# Side-chain substitutions in a minibinder designed against a PadR family regulator

The target is a PadR family transcriptional regulator from an Actinomycetes bacterium.

Target sequence: MAGAIFGREIIVSVRDAILGVLTLGPTYGHQILFELETRLPHRASINPGQVYSTIARLAASSHIRPAGIAPDKLPRYELTAIGRDAAQKWLAGEDVPVVRSWDDLMDVVLLSCSLPGSDPSRLFERLRSHDRVETDAGEISKVGVAQTLTKRAEEIHHAAVSSWLTDVEASIHSGGFPAHGLRENRPGRGRRPSAGARPSD

Starting binder sequence: MSEKEKKIQEAVDEAMEVLIDRGAFEEDGEGEFTEEEIEELREILEDNPIAAEFVRFAVYEKGLDPEEVRKQLIDILKDSQ

Folding the sequences together gives this model.
Amino acid sequence: MAGAIFGREIIVSVRDAILGVLTLGPTYGHQILFELETRLPHRASINPGQVYSTIARLAASSHIRPAGIAPDKLPRYELTAIGRDAAQKWLAGEDVPVVRSWDDLMDVVLLSCSLPGSDPSRLFERLRSHDRVETDAGEISKVGVAQTLTKRAEEIHHAAVSSWLTDVEASIHSGGFPAHGLRENRPGRGRRPSAGARPSD
Amino acid sequence: MSEKEKKIQEAVDEAMEVLIDRGAFEEDGEGEFTEEEIEELREILEDNPIAAEFVRFAVYEKGLDPEEVRKQLIDILKDSQ
Repeated sequence: MAGAIFGREIIVSVRDAILGVLTLGPTYGHQILFELETRLPHRASINPGQVYSTIARLAASSHIRPAGIAPDKLPRYELTAIGRDAAQKWLAGEDVPVVRSWDDLMDVVLLSCSLPGSDPSRLFERLRSHDRVETDAGEISKVGVAQTLTKRAEEIHHAAVSSWLTDVEASIHSGGFPAHGLRENRPGRGRRPSAGARPSD
Repeated sequence: MSEKEKKIQEAVDEAMEVLIDRGAFEEDGEGEFTEEEIEELREILEDNPIAAEFVRFAVYEKGLDPEEVRKQLIDILKDSQ
């Protein structure tokens, strides 16, 4: 089921999530994809081509730049000052539109909380500070049933978000949701070594 | 279609032929790409490092949908402009 509820669908912020991963340090495209998949389990089918094409656009817009070669000979990318500023704003909930989709909310919350050195308390303050729509002009006799049900759906959604954020905070405080860096023993980029491939033919 | 788009389409078509011939889209593919084949793909893709990395990913994941890989490769090359 699509996550859009009211208004424009907020497209998965692959751009912002990639920038967030790169705050961990320079890395390469496959590692970025792996980090997104493991940190954002609600995104079970992240499109690999979307990740690579977004990296291309971020490089073209000077948000990232080449950063040399990883020990396994893969090209790495690193944040520029522009890219770091954009990542930090997004991770803190700045420049994030009112989040209506569960998938988009989980993107920023789960990623931000999974990064060591991040302070998600600003993000949580912003997400909790959204004002509710007042209903003092919403007498039943003056509004249609559809409007009433719409306001009720919004109230239910906001209450669910608040409850979920409480669960996330509890998990962090109990140590059940630890932050972590780039995975150092990730599966290799290549096939298993094949000693016979070249000389045998 | 612009001259740039035609060049991209031609490069992608050539890269896809190499990938298909080497079994990149078979789920149980048993072949490996040699360093020479990887260099050939890099040259076809005009030394675009992002596209080259995506192609390596497609080789190692096996069983990807070739229609999707073609489309994604085109997007990567267009977005690298």

Every structure and outcome described here is computed, and none has been measured in the laboratory.

## 1. Ile76 to Gln

Changing the binder's Ile76 to Gln makes predicted binding much weaker. In the starting design, which serves as the template, this helix 4 residue rests against the target's Tyr52 and Ser53. The mutant cannot be placed reliably, which suggests that a polar amide is a poor replacement for a branched hydrocarbon beside the tyrosine ring.

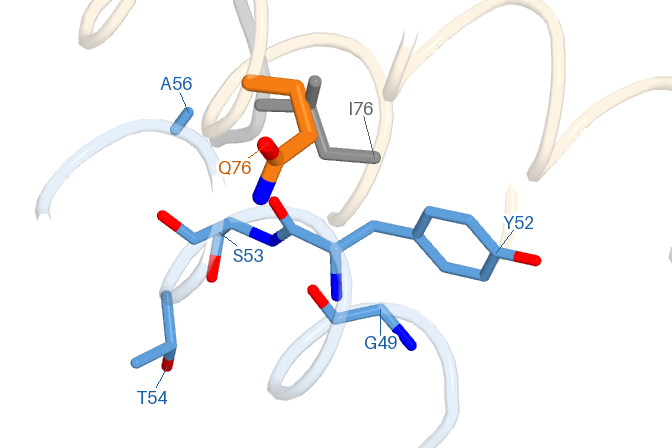
Ile76 to Gln, overlaid on the template's pose near target Tyr52 and Ser53, with the old side chain gray, the new one orange and target residues blue. Dashes in these pictures mark polar contacts in a single prediction; the text counts only contacts that most of the models share.

## 2. Phe33 to Asp and Ile76 to Asn

With Phe33 changed to Asp and Ile76 to Asn, the binder is far less likely to bind, by the model. No dependable pose emerges. Phe33 is a loop residue without a consistent partner on the target, so the amide at position 76 is the likelier cause, although losing Phe33 could also disturb the binder's fold.

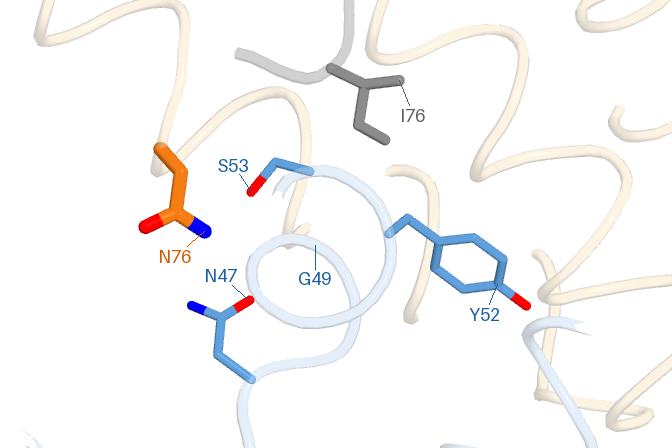
Ile76 to Asn, overlaid on the template's pose beside target Gly49, Tyr52 and Ser53.

## 3. Ile76 to Ala

Substituting Ala for Ile76 also weakens predicted binding sharply, and the position of the binder is again uncertain. Alanine adds no polar group, so polarity cannot be the whole explanation. The site probably needs enough nonpolar bulk to reach the target's Tyr52 and Ser53.

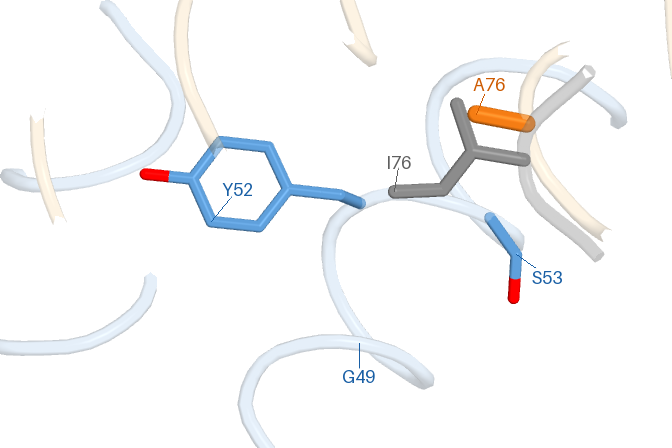
Ile76 to Ala, superimposed on the template's pose with target Gly49, Tyr52 and Ser53.

## 4. Ile50 to Met and Val59 to His

Predicted binding is weaker when Ile50 becomes Met and Val59 becomes His, both in helix 3. Ile50 fills a largely hydrophobic patch formed by the target's Tyr52, Ile55, Ala56 and Tyr77, whereas Val59 has no regular contact. A longer, flexible methionine may fit this patch poorly, but the mutant's pose is unreliable and the histidine could contribute too.

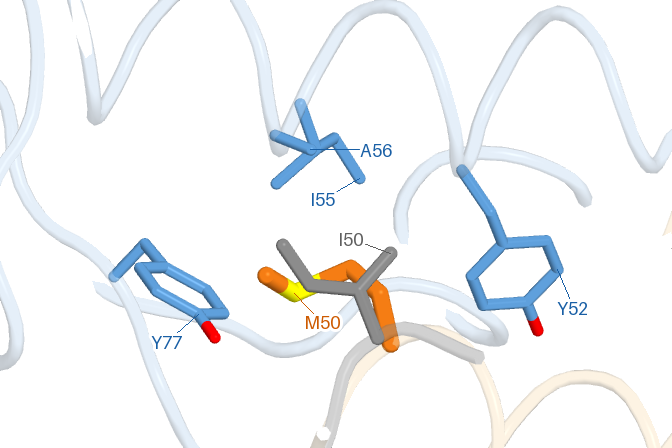
Ile50 to Met among target Tyr52, Ile55, Ala56 and Tyr77.

## 5. Thr34 to Trp

Replacing Thr34 with Trp leaves predicted binding essentially unchanged. The threonine, in a binder loop, does not consistently reach the target, while the larger indole lies against target Arg192. Aromatic rings often pair well with arginine, but this contact brings no evident gain, and the starting design remains the template.

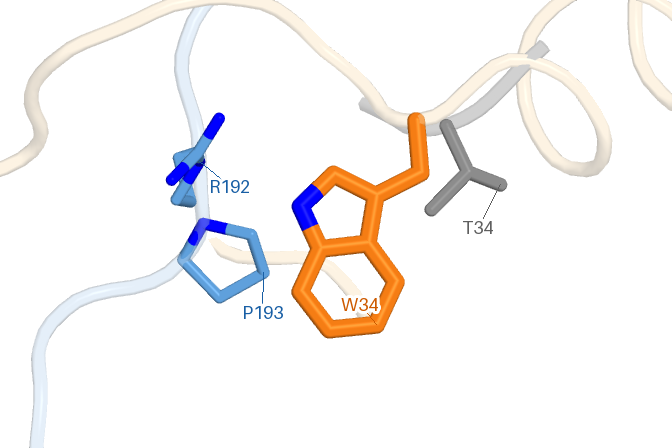
Thr34 to Trp near target Arg192 and Pro193, with the earlier binder overlaid on the new pose.

## 6. Glu53 to Arg and Gln72 to Phe

The mutant combining Glu53 to Arg with Gln72 to Phe is much less likely to bind, by the model. In the template, Glu53 of helix 3 touches target Tyr28, Gly29 and Tyr52 and hydrogen-bonds to the backbone of Gly29 and His30. Gln72 of helix 4 hydrogen-bonds to target Asn47 and lies against Gly49. Arginine cannot accept hydrogen bonds as a carboxylate does, and phenylalanine has no polar group, so either could explain the lack of a settled pose.

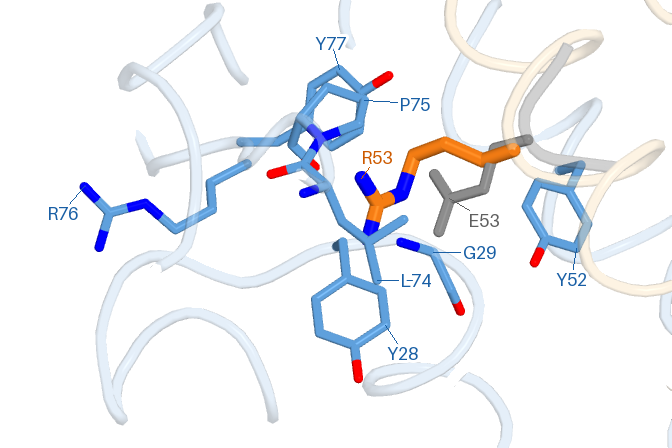
Glu53 to Arg, overlaid on the template's pose near target Tyr28, Gly29, Tyr52 and Tyr77.

## 7. Glu53 to Ala

Shortening Glu53 to Ala makes little difference to predicted binding. The backbone hydrogen bonds disappear, and the binder adopts a different pose in which Ala53 meets target Ala56. The glutamate thus seems to help set the binder's orientation without being essential for predicted binding. This mutant is not carried forward.

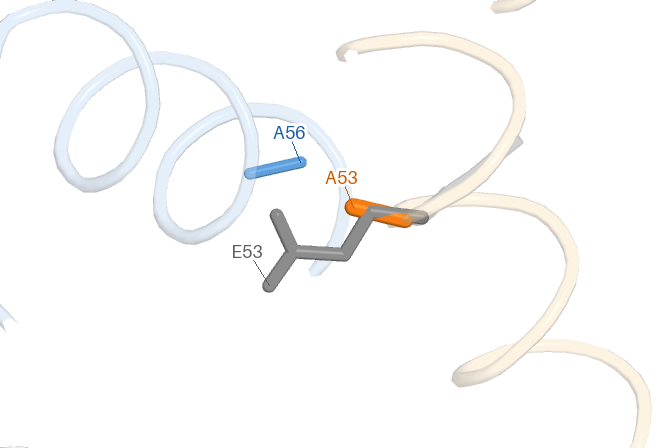
Glu53 to Ala beside target Ala56, with the earlier binder overlaid on the new pose.

## 8. Glu32 to Arg and Phe54 to Ser

Glu32 to Arg together with Phe54 to Ser gives far weaker predicted binding and no trustworthy pose. The template's Phe54, in helix 3, covers target Pro48, Gly49 and Tyr52, a surface that a small, polar serine would leave exposed. Glu32 has no lasting contact, though reversing its charge may also matter against a target with an arginine-rich loop.

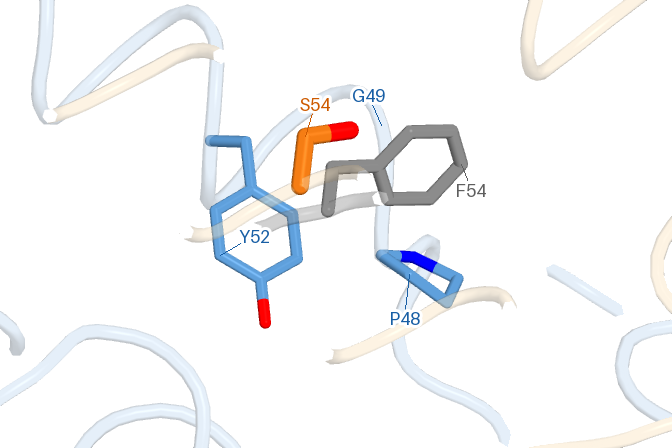
Phe54 to Ser facing target Pro48, Gly49 and Tyr52.

## 9. Ile50 to Phe and Phe54 to Val

When Ile50 becomes Phe and Phe54 becomes Val, predicted binding falls steeply. Both template residues contact target Tyr52, and the mutant cannot be docked with confidence. As both replacements are hydrophobic, shape seems to matter: a ring may crowd position 50, valine may be too small at 54, or both.

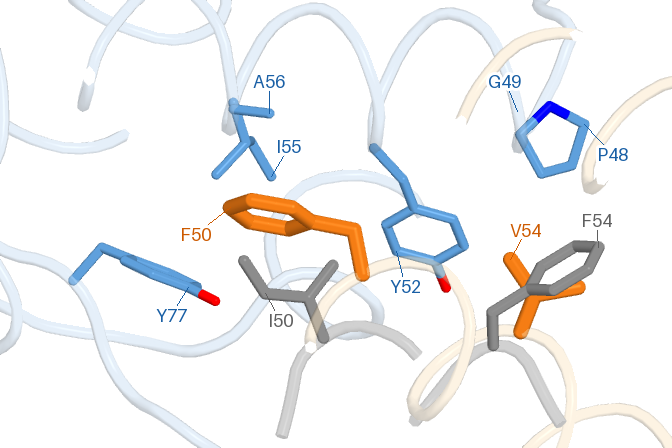
Ile50 to Phe and Phe54 to Val, with target Pro48, Gly49, Tyr52, Ile55, Ala56 and Tyr77.

## 10. Phe57 to Glu and Ile76 to Thr

By the model, changing Phe57 to Glu and Ile76 to Thr makes the binder far less likely to bind. Phe57 of helix 3 normally sits against target His30, Leu33 and Pro48, a mostly nonpolar surface where a charge would probably be costly. The pose is unresolved, and since position 76 is already sensitive, the effect of the glutamate cannot be separated out.

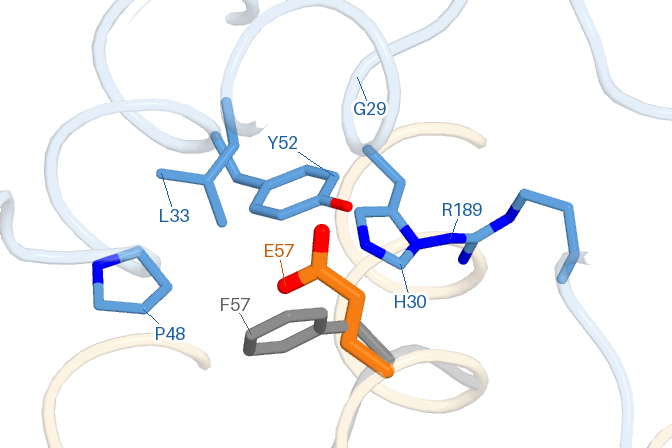
Phe57 to Glu, superimposed on the template's pose near target His30, Leu33 and Pro48.

## 11. Lys62 to Glu

Predicted binding stays about level when Lys62 is changed to Glu. The lysine, in a binder loop, only grazes target Arg191, and the glutamate finds no regular partner despite its complementary charge. The backbones of binder Ala24 and Glu26 gain hydrogen bonds to Arg191, with no apparent benefit, and the template is retained.

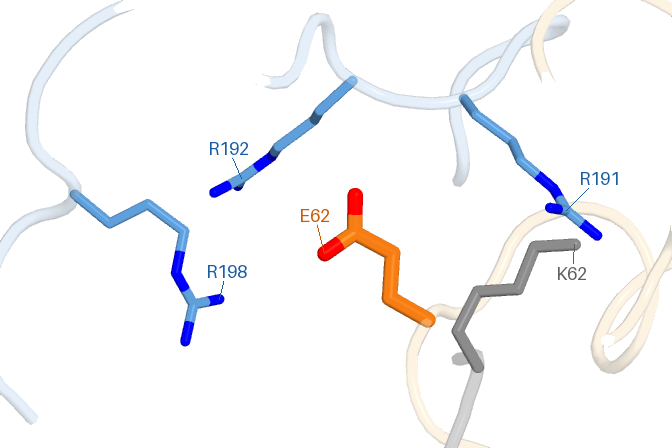
Lys62 to Glu with target Arg191, Arg192 and Arg198.

## 12. Pro49 to Ile, Phe54 to Met and Gln72 to Phe

The triple substitution of Pro49 to Ile, Phe54 to Met and Gln72 to Phe greatly weakens predicted binding. Pro49 of helix 3 only brushes target Tyr77 in the template. The other changes remove the ring that meets target Tyr52 and the amide that bonds to Asn47. These are plausible causes, but the mutant has no credible pose and none of the three is isolated.

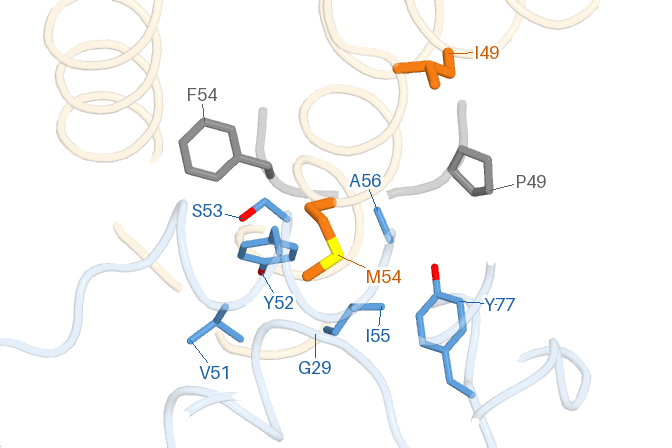
Phe54 to Met and Pro49 to Ile, overlaid on the template's pose near target Tyr52, Ile55, Ala56 and Tyr77.

## 13. Glu53 to Asp

Changing Glu53 to Asp makes predicted binding stronger. The shorter acid keeps the hydrogen bond to the backbone of target Gly29 and the contact with Tyr52. It gives up Tyr28 and the bond to His30, but gains a hydrogen bond to Tyr77 and a contact with Pro75. A less flexible carboxylate bridging Gly29 and Tyr77 appears to suit this site better. This mutant becomes the template.

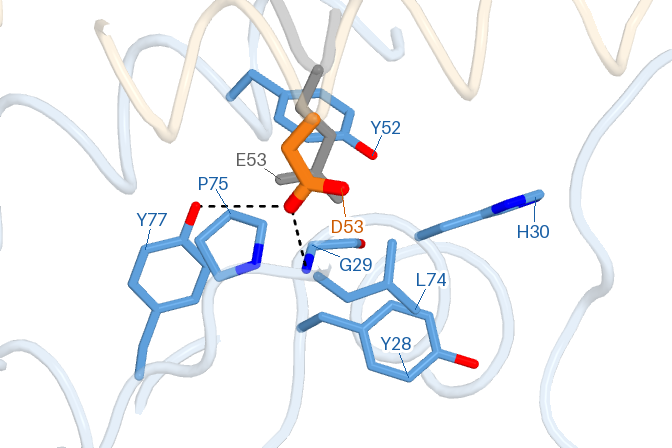
Glu53 to Asp among target Gly29, His30, Tyr52, Pro75 and Tyr77.

## 14. Asp53 to Leu and Ile76 to Tyr

With Asp53 changed to Leu and Ile76 to Tyr, the model finds binding much less likely and settles on no pose. Leucine cannot hydrogen-bond to target Gly29 or Tyr77, while tyrosine may be too bulky against target Tyr52 and Ser53. The earlier tolerance of Ala53 cautions against blaming the lost hydrogen bonds alone.

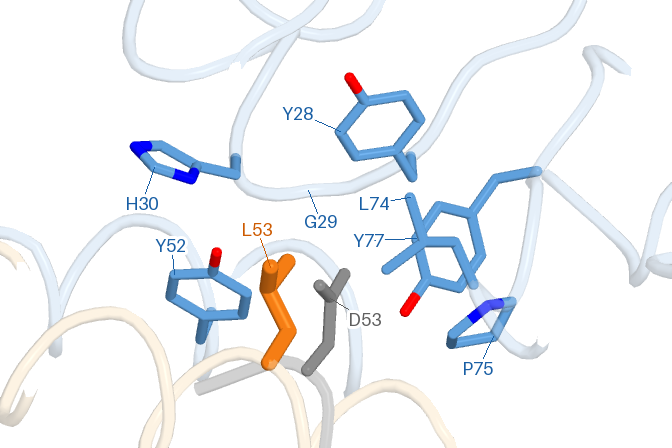
Asp53 to Leu, overlaid on the template's pose near target Gly29, Tyr52, Pro75 and Tyr77.

## 15. Asp53 to Glu, Val59 to Ile and Gly63 to Ala

Returning Asp53 to Glu, along with Val59 to Ile and Gly63 to Ala, weakens predicted binding. The glutamate regains the backbone bond to target His30 but loses the bond to Tyr77. Val59's faint contact with target Gly190 and Arg191 fades, and position 63 stays clear of the target. As the pose shifts, binder Tyr60 leaves His30 and binder Gln72 bonds to the backbone of target Gly49. Given mutant 13, the longer acid probably accounts for at least part of the loss.

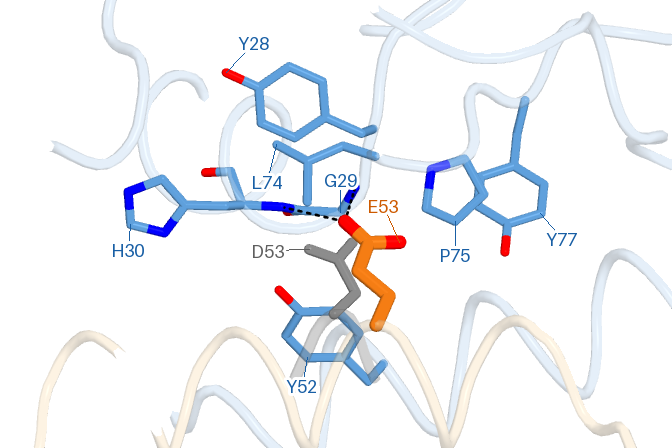
Asp53 to Glu with target Tyr28, Gly29, His30, Tyr52 and Tyr77.

## 16. Gly29 to Ser, Glu32 to Ile and Ile50 to Val

The binder is more likely to bind, by the model, with Gly29 changed to Ser, Glu32 to Ile and Ile50 to Val. Neither loop position, 29 or 32, engages the target consistently before or after. Val50 keeps target Tyr52, Ile55 and Ala56 but no longer reaches Tyr77. Binder Phe54 also loses target Pro48 and Gly49, and binder Tyr60 loses His30. These contacts do not explain the gain. All three substitutions pass into the template.

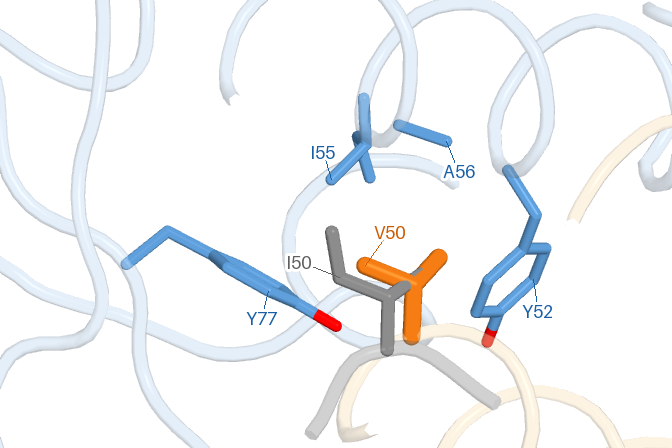
Ile50 to Val among target Tyr52, Ile55, Ala56 and Tyr77.

## 17. Pro49 to Ile and Phe54 to Tyr

Stronger predicted binding follows from changing Pro49 to Ile and Phe54 to Tyr. Where the proline scarcely reaches target Tyr77, Ile49 nestles against target Pro66 and Pro75 in a shifted pose. Tyr54 preserves the aromatic contact with target Tyr52. The added nonpolar contact may help, although the two effects are not separated. Ile49 also occurs in mutant 12, so that loss more probably stems from Met54 or Phe72. This mutant is the new template.

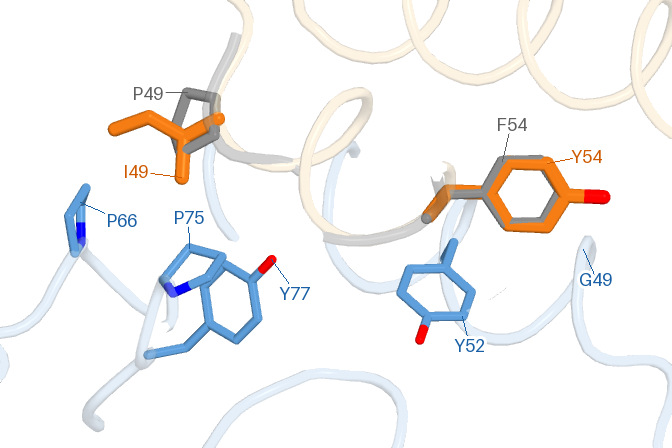
Phe54 to Tyr and Pro49 to Ile, with target Tyr52, Pro66, Pro75 and Tyr77.

## 18. Glu37 to Ser and Glu68 to Asp

Glu37 to Ser combined with Glu68 to Asp has no clear effect on predicted binding. The pose shifts, position 37 in helix 2 loses its salt bridge to target Arg192, and position 68 in helix 4 loses a marginal contact with target Asn47. Both interactions appear dispensable, and the template stays as it is.

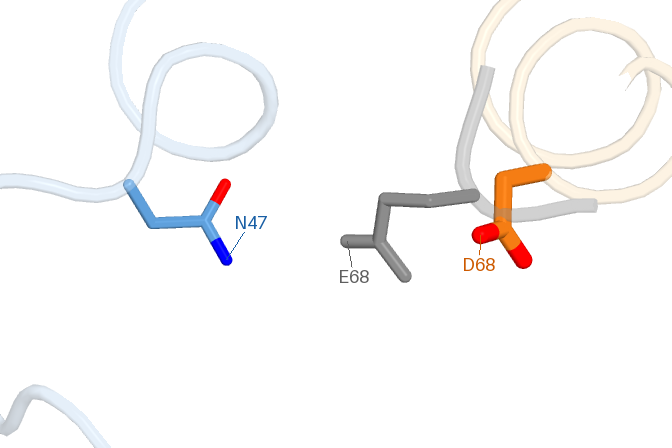
Glu68 to Asp near target Asn47.

## The final design and what the target favors

Mutant 17 is the best design overall, with a confidently modelled interface and much stronger predicted binding than the start. It carries Ser29, Ile32, Ile49, Val50, Asp53 and Tyr54.

Final binder sequence: MSEKEKKIQEAVDEAMEVLIDRGAFEEDSEGIFTEEEIEELREILEDNIVAADYVRFAVYEKGLDPEEVRKQLIDILKDSQ

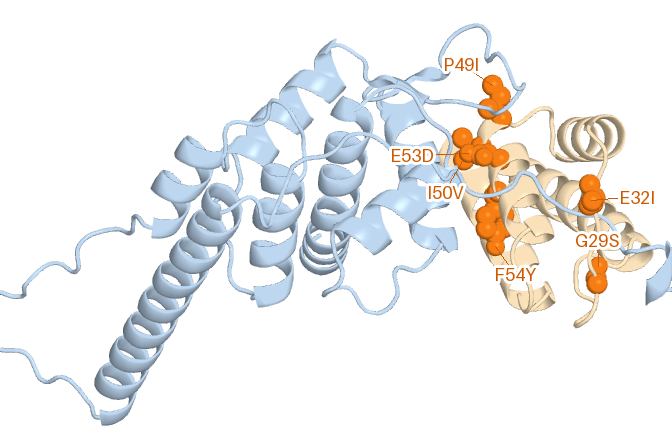
The final complex, with the target pale blue, the binder pale orange and the side chains that differ from the start as orange spheres.

The predictions favor an interface carried by binder helices 3 and 4 around target Tyr52, which meets binder positions 50, 53, 54, 57 and 76. The best-isolated preferences are for Ile at 76 and for Asp at 53, bridging target Gly29 and Tyr77. Combined substitutions point to a compact, branched hydrophobe at 50, an aromatic ring at 54 and a nonpolar side chain at 49 that reaches target Pro66 and Pro75. They also support keeping Phe57 against target His30, Leu33 and Pro48, and Gln72 beside target Gly49.

In the final model, the backbones of binder Gly31 and Ile32 hydrogen-bond to the target's loop around Arg191. Binder Glu35, Glu37 and Asp79 form salt bridges with target Arg189, Arg192 and Arg57, respectively. Only the Glu37 bridge is tested, and its loss is tolerated, while new contacts to that loop bring no clear predicted gain.

The predictions argue most firmly against small or polar residues at 76. With less certainty, they also disfavor long or bulky side chains at 50 and 53, nonaromatic residues at 54, a charge at 57 and phenylalanine at 72.